The target is the DAC domain of the DNA integrity scanning protein DisA from Clostridium botulinum.

Target sequence: DKELMNILKIMAPGTPLREGLENILRAKTGGLLILGDSDQILKLVDGGFKINSEYSPSYVYELAKMDGSIVLSSDLKKILCANAQLIPDSSIPTFETGTRHRTADRVAKQTGAIVIAISQRRNIITVYKGGIKYVLRDS

Starting binder sequence: DEEDAIDNRIVAKIERKIERYRQGRLTEEEEEDLRRLIELYAMFAEENGNRRLARLLRRALREHAEVAAARRAQ

Computed backbone of the complex, before any changes:
């Protein structure tokens, strides 16, 4: 379970990524984030406002207030774009019910990337990677 | 071109939110969220050298401020 440990490490409380996710959750705006900038990932990204700035928990807090997705660089040091639409192959099966979570699951299965969906309604953060789903708890 | 079309769509989305504000359909919290978002987008447009988009976003920010001032006068 090296992949699970890596996911837990980058999302551990106190990390800059976790702080940004918590900020978005508190904003009650929801969010969709994809971690990575491989060609396979970028070809699924449609439109989006170019950011190309250093990652900041306060930046993602504000950027999530507009719908769409936020794309972070593979090293998690930069925000590449925001308000982008992710367009995965619709034939990829998913058991998720909401559009945001269905998109996240499909993109993660299609690309192998870590995709994070934040539900304001359910007040939870869900992480998808390669068909595996993790729900992050407060602790 | 294609980049301008993407930029125009972003500005159009912001203008629709300002119109909702003008119609009294945003809470005070949502209005402040919109203002900060426009400011942030303008900053990034400028940092990326996209002066056209930065000018459009600053115009949108002024429009937002005009709505806010008009509503305070009521």
């Amino acid at each position: 379970d090296k992949e699970l440990m890596n996911i837990l490490k980058i999302m551990a409380p106190g990390t800059p990524l976790r702080e940004g996710l918590e900020n978005i959750l508190r904003a009650k705006t929801g969010g969709l984030l994809i971690l990575g900038d491989s060609d396979q990932i970028l070809k699924l990204v449609d439109g989006g406002f170019k950011i190309n700035s250093e990652y900041s928990p306060s930046y993602v807090y504000e950027l999530a207030k507009m719908d769409g997705s936020i794309v972070l660089s593979s090293d998690l040091k930069k925000i590449l774009c925001a308000n982008a639409q992710l367009i995965p192959d619709s034939s990829i099966p998913t058991f998720e019910t909401g559009t945001r979570h269905r998109t996240a699951d499909r993109v993660a299965k299609q690309t192998g990337a870590i995709v994070i969906a934040i539900s304001q309604r359910r007040n939870i953060i869900t992480v998808y990677k390669g068909g595996i789903k993790y729900v992050l708890r407060d602790s | 071109d294609e980049e301008d079309a993407i930029d125009n769509r972003i500005v159009a989305k912001i203008e629709r939110k300002i119109e909702r504000y003008r119609q009294g359909r945003l809470t005070e919290e949502e209005e402040e969220d919109l203002r900060r978002l426009i400011e942030l987008y303008a900053m990034f447009a400028e940092e990326n050298g996209n002066r056209r988009l930065a000018r459009l976003l600053r115009r949108a920010l002024r429009e937002h401020a005009e709505v806010a001032a008009a509503r305070r006068a009521q």

All structures and binding effects described here are model predictions, not experimental measurements.

## Candidate 1: K13Y+F44W

In the starting binder, K13 on helix 1 hydrogen-bonds to target N83, and F44 on helix 2 lies against target F49, I51, S53, Y59 and L63. The K13Y+F44W variant shows far poorer predicted binding, so the starting design remains the current lead. The model cannot place the variant reliably. Tryptophan may be too bulky for the site around position 44, although its effect cannot be separated from that of K13Y.

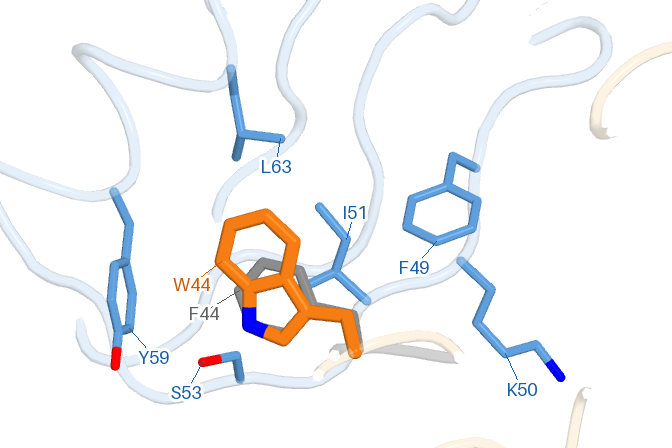
F44W beside target F49, I51, Y59 and L63, with the old side chain in gray, the new one in orange and target residues in blue. Throughout, dashed lines are the polar contacts of just the one model drawn; the text counts only contacts that most of the models share.

## Candidate 2: K17F+L40I+Y41I

Binder K17 touches target M66, L40 meets target Y59, E62 and L63, and Y41 meets target F49, L63 and M66. Carrying K17F+L40I+Y41I, the binder is predicted to bind much worse than the current lead. F17 makes no lasting contact, neither isoleucine reaches target L63, and the salt bridge from binder R36 to target E62 disappears. Two β-branched residues may fit this part of helix 2 poorly, but no single substitution can be blamed.

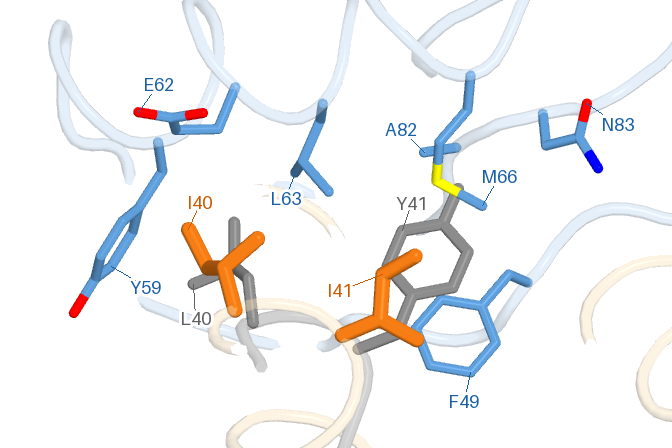
L40I and Y41I with target F49, Y59, E62, L63 and M66.

## Candidate 3: Y41V

Only binder Y41, whose ring spans target F49, L63 and M66, is replaced. The binder carrying Y41V underperforms the current lead in modelled binding. Valine retains target F49 and M66 but loses L63, and binder K13 no longer hydrogen-bonds to target N83. A short side chain probably cannot fill this hydrophobic patch as a ring does.

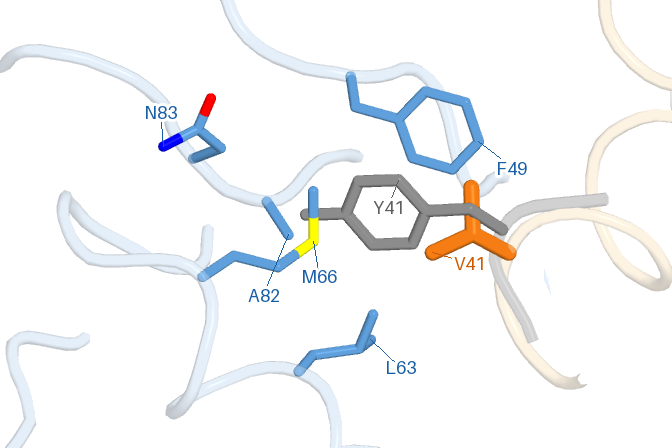
Y41V with target F49, L63 and M66.

## Candidate 4: I6A+I10L+A42L

On helix 1, binder I6 rests on target G47 and I10 on target F49, while A42 on helix 2 has no persistent partner. All told, the I6A+I10L+A42L variant is expected to bind more weakly than the current lead. A6 still touches target G47 and L10 reaches target F49 and M66, but binder F44, L53 and L57 all lose contact with F49. Reduced bulk at position 6 is one possible cause among the three changes.

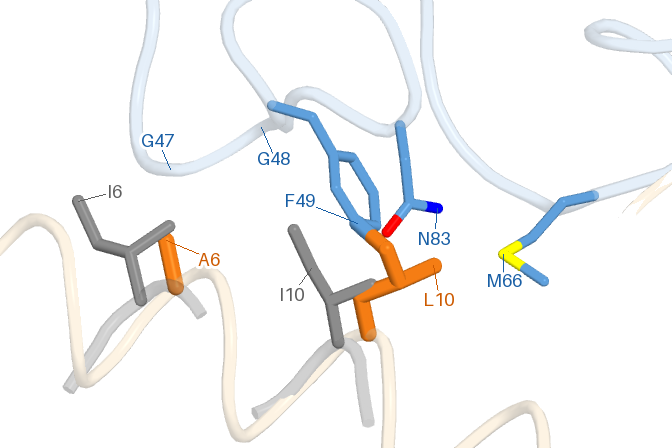
I6A and I10L with target G47, G48, F49 and M66.

## Candidate 5: R9T+I14L+Y41F

Binder R9 grazes target G47, I14 touches target M66, and Y41 covers target F49, L63 and M66. The R9T+I14L+Y41F variant shows essentially unchanged predicted binding and is not adopted. T9 has no stable contact and L14 only brushes M66, whereas F41 keeps the partners of the tyrosine. This suggests that the ring matters more than the hydroxyl at position 41.

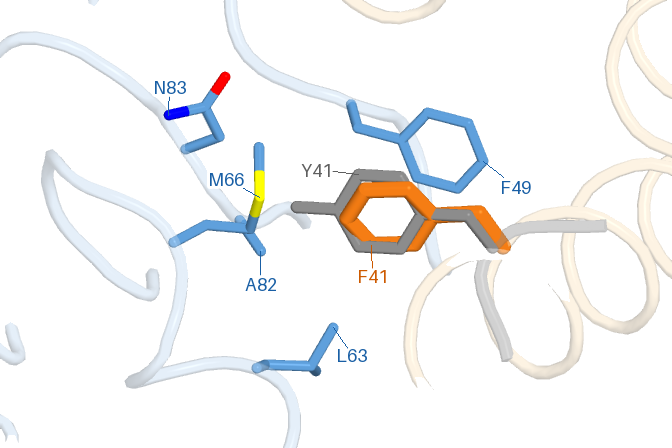
Y41F with target F49, L63 and M66.

## Candidate 6: M43H

Binder M43, on helix 2, leans against target Y59. Carrying M43H, the binder is predicted to bind much like the current lead, which is retained. Histidine makes only marginal contact with Y59, so the methionine packing probably contributes little.

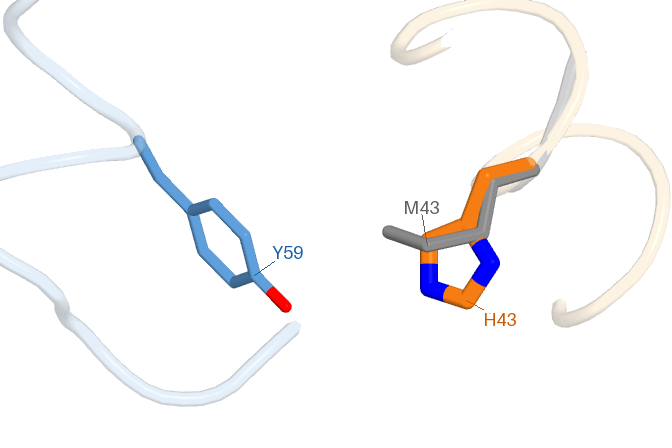
M43H beside target Y59.

## Candidate 7: I10M+R36E+Y41A

Binder I10 contacts target F49, R36 forms a salt bridge with target E62 near target K65, and Y41 lies on target F49, L63 and M66. The binder carrying I10M+R36E+Y41A falls far short of the current lead in computed binding. No dependable bound arrangement emerges. Removing the ring and facing target E62 with another negative charge are both plausible causes, though their shares are unresolved.

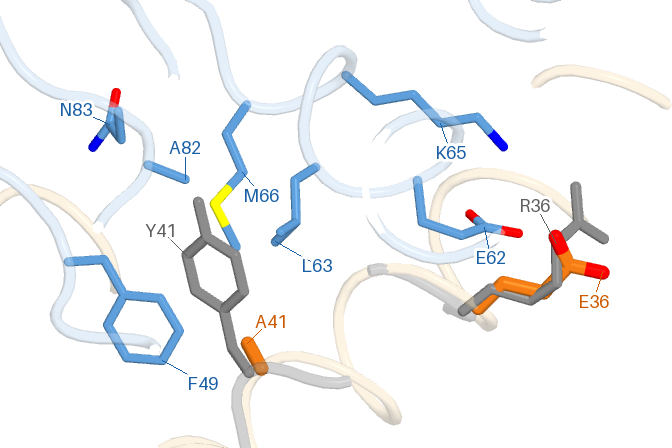
R36E and Y41A with target F49, E62, L63, K65 and M66.

## Candidate 8: I10A

Binder I10 sits against the aromatic ring of target F49. Overall, the I10A variant is predicted to bind more strongly, and it becomes the current lead. Alanine still touches F49, binder I14 now joins it there, and binder Y41 gains target I51, although binder F44 loses F49. Removing a β-branched side chain may favor the helix or let neighboring residues settle against the target.

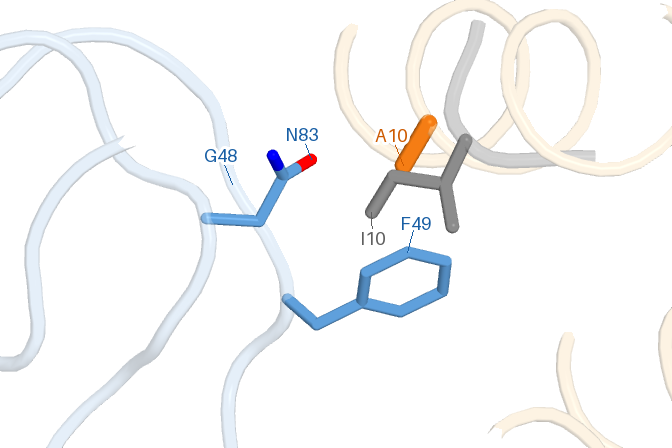
I10A with target G48, F49 and N83.

## Candidate 9: E28L+E31G+L53A

Binder E28 and E31 on helix 2 have no regular target contact, while L53 on helix 3 touches target F49. The E28L+E31G+L53A variant shows better predicted binding, and all three substitutions are carried forward. L28 and G31 remain out of contact, A53 keeps F49, and binder K13 trades its hydrogen bond to target N83 for a salt bridge with target D67. Less bulk beside F49 or a less negative binder could help, but the contacts do not identify the cause.

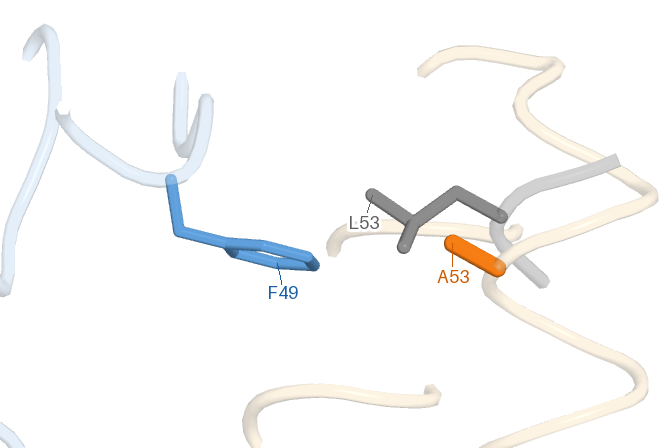
L53A beside target F49.

## Candidate 10: L40Y

Binder L40 nestles against Y59, E62 and L63 on a target helix. Carrying L40Y, the binder is expected to bind worse than the current lead. Tyrosine keeps target Y59 and E62 but misses L63, and binder M43 loses its packing against Y59. Since isoleucine also missed L63, the shape of leucine appears to suit this site better than either a β-branch or a large ring.

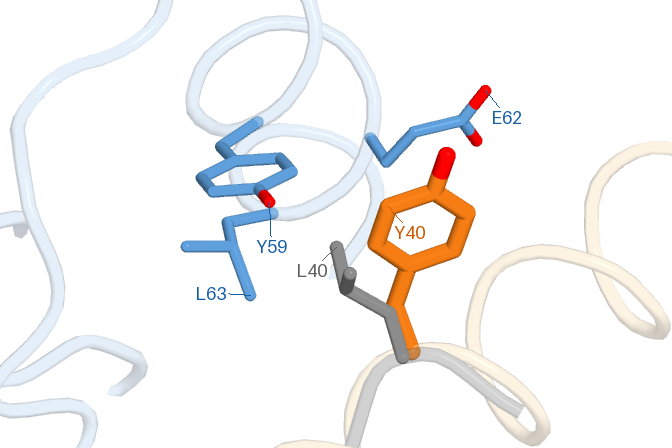
L40Y with target Y59, E62 and L63.

## Candidate 11: L37V+M43H

Binder L37 contacts target M66, and binder M43 contacts target Y59. The binder carrying L37V+M43H roughly matches the current lead in modelled binding and does not replace it. V37 touches target K65 and M66, H43 again only skims Y59, and binder K13 switches from target D67 back to N83. Both positions seem to tolerate modest changes, with valine preserving the hydrophobic contact at M66.

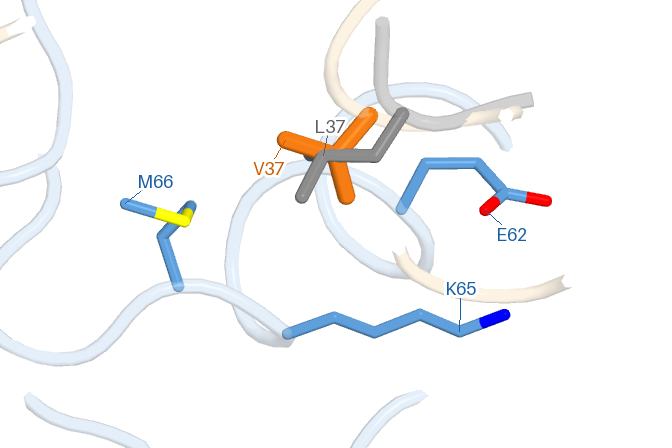
L37V with target E62, K65 and M66.

## Candidate 12: N48M

Binder N48 touches target K50 and hydrogen-bonds to the backbone of target I51. On balance, the N48M variant is predicted to bind about as well as the current lead, and N48 stays. Methionine gives up the hydrogen bond and lies along target I51 and N52. The new packing may offset the lost polar interaction.

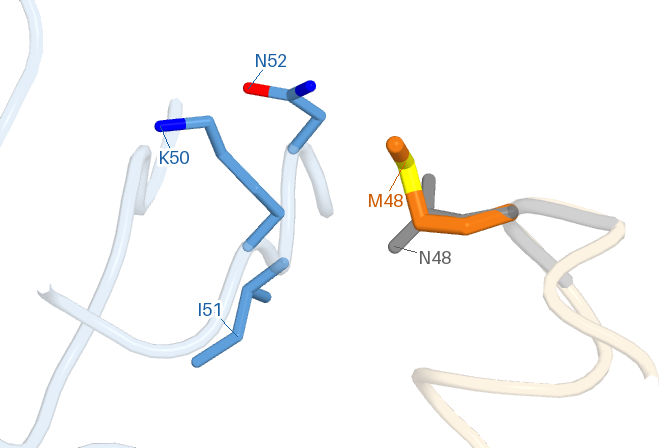
N48M with target K50, I51 and N52.

## Candidate 13: I6G

In the current lead, binder I6 covers G47 and G48 in a target loop. The I6G variant shows far poorer predicted binding. Its position on the target is uncertain, so new contacts cannot be assigned. The target glycines leave backbone accessible to a bulky nonpolar side chain, and glycine in the binder probably forfeits that packing while also loosening helix 1.

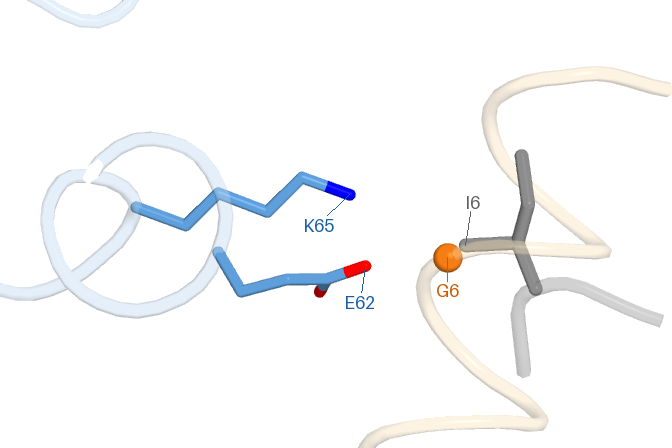
I6G with target E62 and K65, the previous binder superimposed on the new pose.

## Candidate 14: I6Q+K17M

Binder I6 lies over target G47 and G48, while K17 now only grazes target K65 and M66. Carrying I6Q+K17M, the binder is computed to bind much worse than the current lead. The model finds no convincing placement. Glutamine suits helices, so the result hints that position 6 needs nonpolar packing as well, although K17M may contribute.

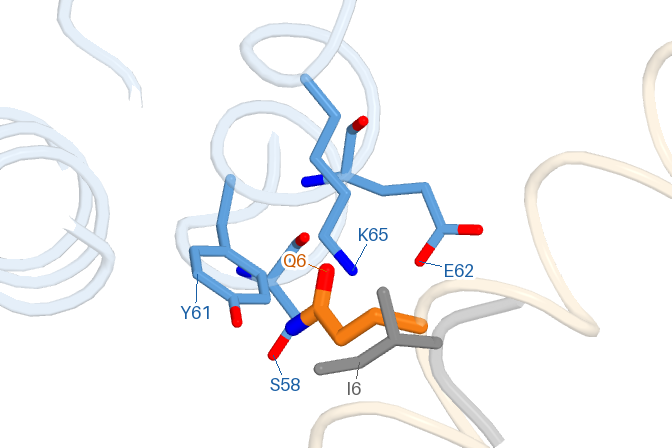
I6Q with target S58, Y61, E62 and K65, the previous binder overlaid on the new pose.

## Candidate 15: I6A+L37V+A73V

Binder I6 contacts target G47 and G48, L37 contacts target M66, and A73 on helix 3 has no consistent partner. The binder carrying I6A+L37V+A73V greatly underperforms the current lead in predicted binding. Its contacts cannot be read with confidence. I6A is the likeliest cause, because L37V was tolerated in candidate 11 and every variant lacking I6 has fared worse, but it is not tested alone.

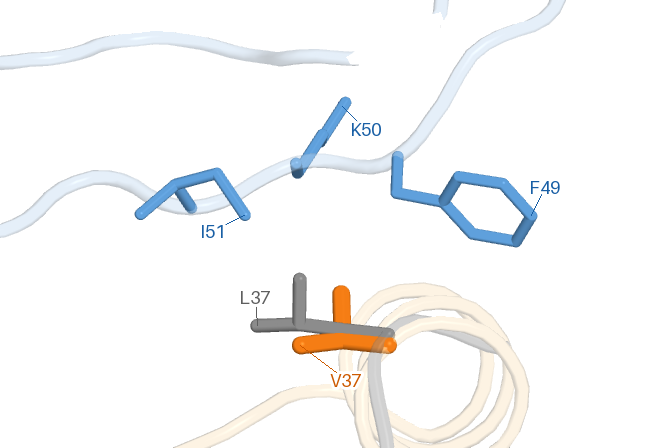
L37V with target F49, K50 and I51, the previous binder superimposed on the new pose.

## Candidate 16: R36E

Binder R36 lies against target E62 and pairs with its charge, despite the nearby positive target K65. All told, the R36E variant is predicted to bind more weakly than the current lead. Glutamate replaces the salt bridge with a like charge next to E62, and binder D33 loses its packing against K65. Complementing E62 thus appears to matter more than relieving repulsion from K65.

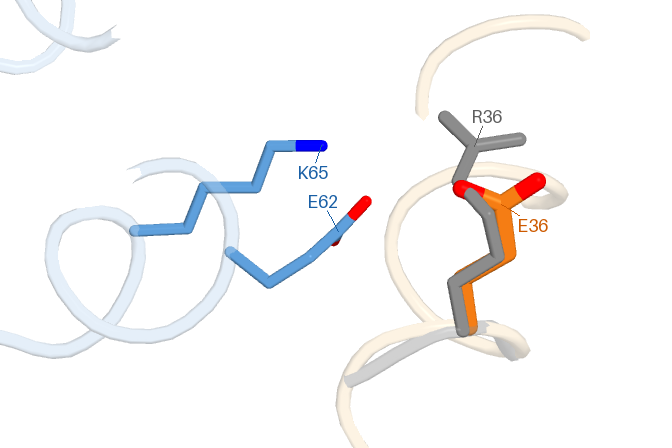
R36E with target E62 and K65.

## Candidate 17: A10L+T27S

Binder A10 touches target F49, while T27 sits in a binder loop without sustained target contact. The A10L+T27S variant shows better predicted binding and becomes the current lead. L10 reaches target F49 and N83, and S27 remains out of contact. Binder K13 regains its hydrogen bond to N83 and L37 gains target L63, while target M66 exchanges binder I14 and Y41 for K17. Leucine may add reach without the β-branch of isoleucine. It is not isolated from T27S, however, and it also appeared in the weaker candidate 4, where I6A may have masked any benefit.

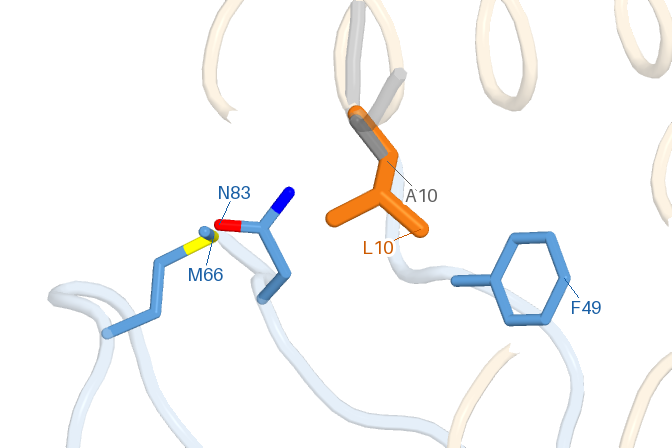
A10L with target F49, M66 and N83.

## Final design and target preferences

The best design overall carries I10L+T27S+E28L+E31G+L53A relative to the start. It is predicted to bind far better than the starting binder, with a confidently modelled interface.

Final binder sequence: DEEDAIDNRLVAKIERKIERYRQGRLSLEEGEDLRRLIELYAMFAEENGNRRAARLLRRALREHAEVAAARRAQ

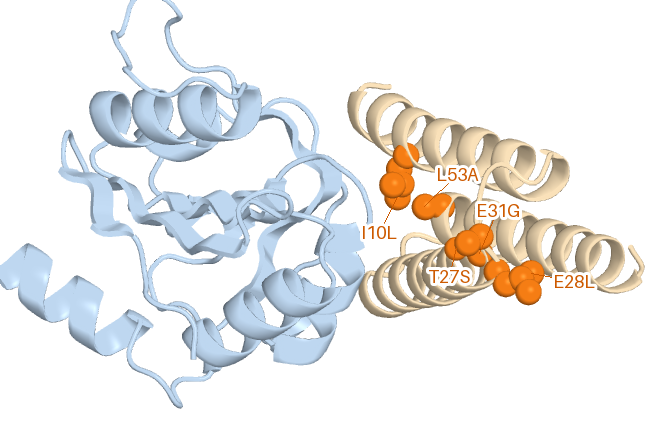
The final complex, with the target in pale blue, the binder in pale orange and side chains that differ from the start as orange spheres.

The predictions favor a hydrophobic face on binder helix 2 covering target F49, I51, Y59, L63 and M66. This face does best with leucine at 40, tyrosine or phenylalanine at 41, and probably phenylalanine at 44. Beside it, a positive residue at binder 36 complements target E62. Binder D33 pairs with target K65 and binder K13 with target D67 and N83, although neither is tested alone.

On helix 1, the predictions favor keeping isoleucine at 6 over target G47 and G48, and placing alanine or leucine at 10 against target F49. Binder positions 37, 43 and 48 tolerate the alternatives tried, and alanine suffices at 53. They argue against small or polar residues at 6, a negative charge at 36, tyrosine at 40 and loss of the ring at 41. Isoleucine at 40 and tryptophan at 44 also look unfavorable, on the weaker evidence of combined substitutions.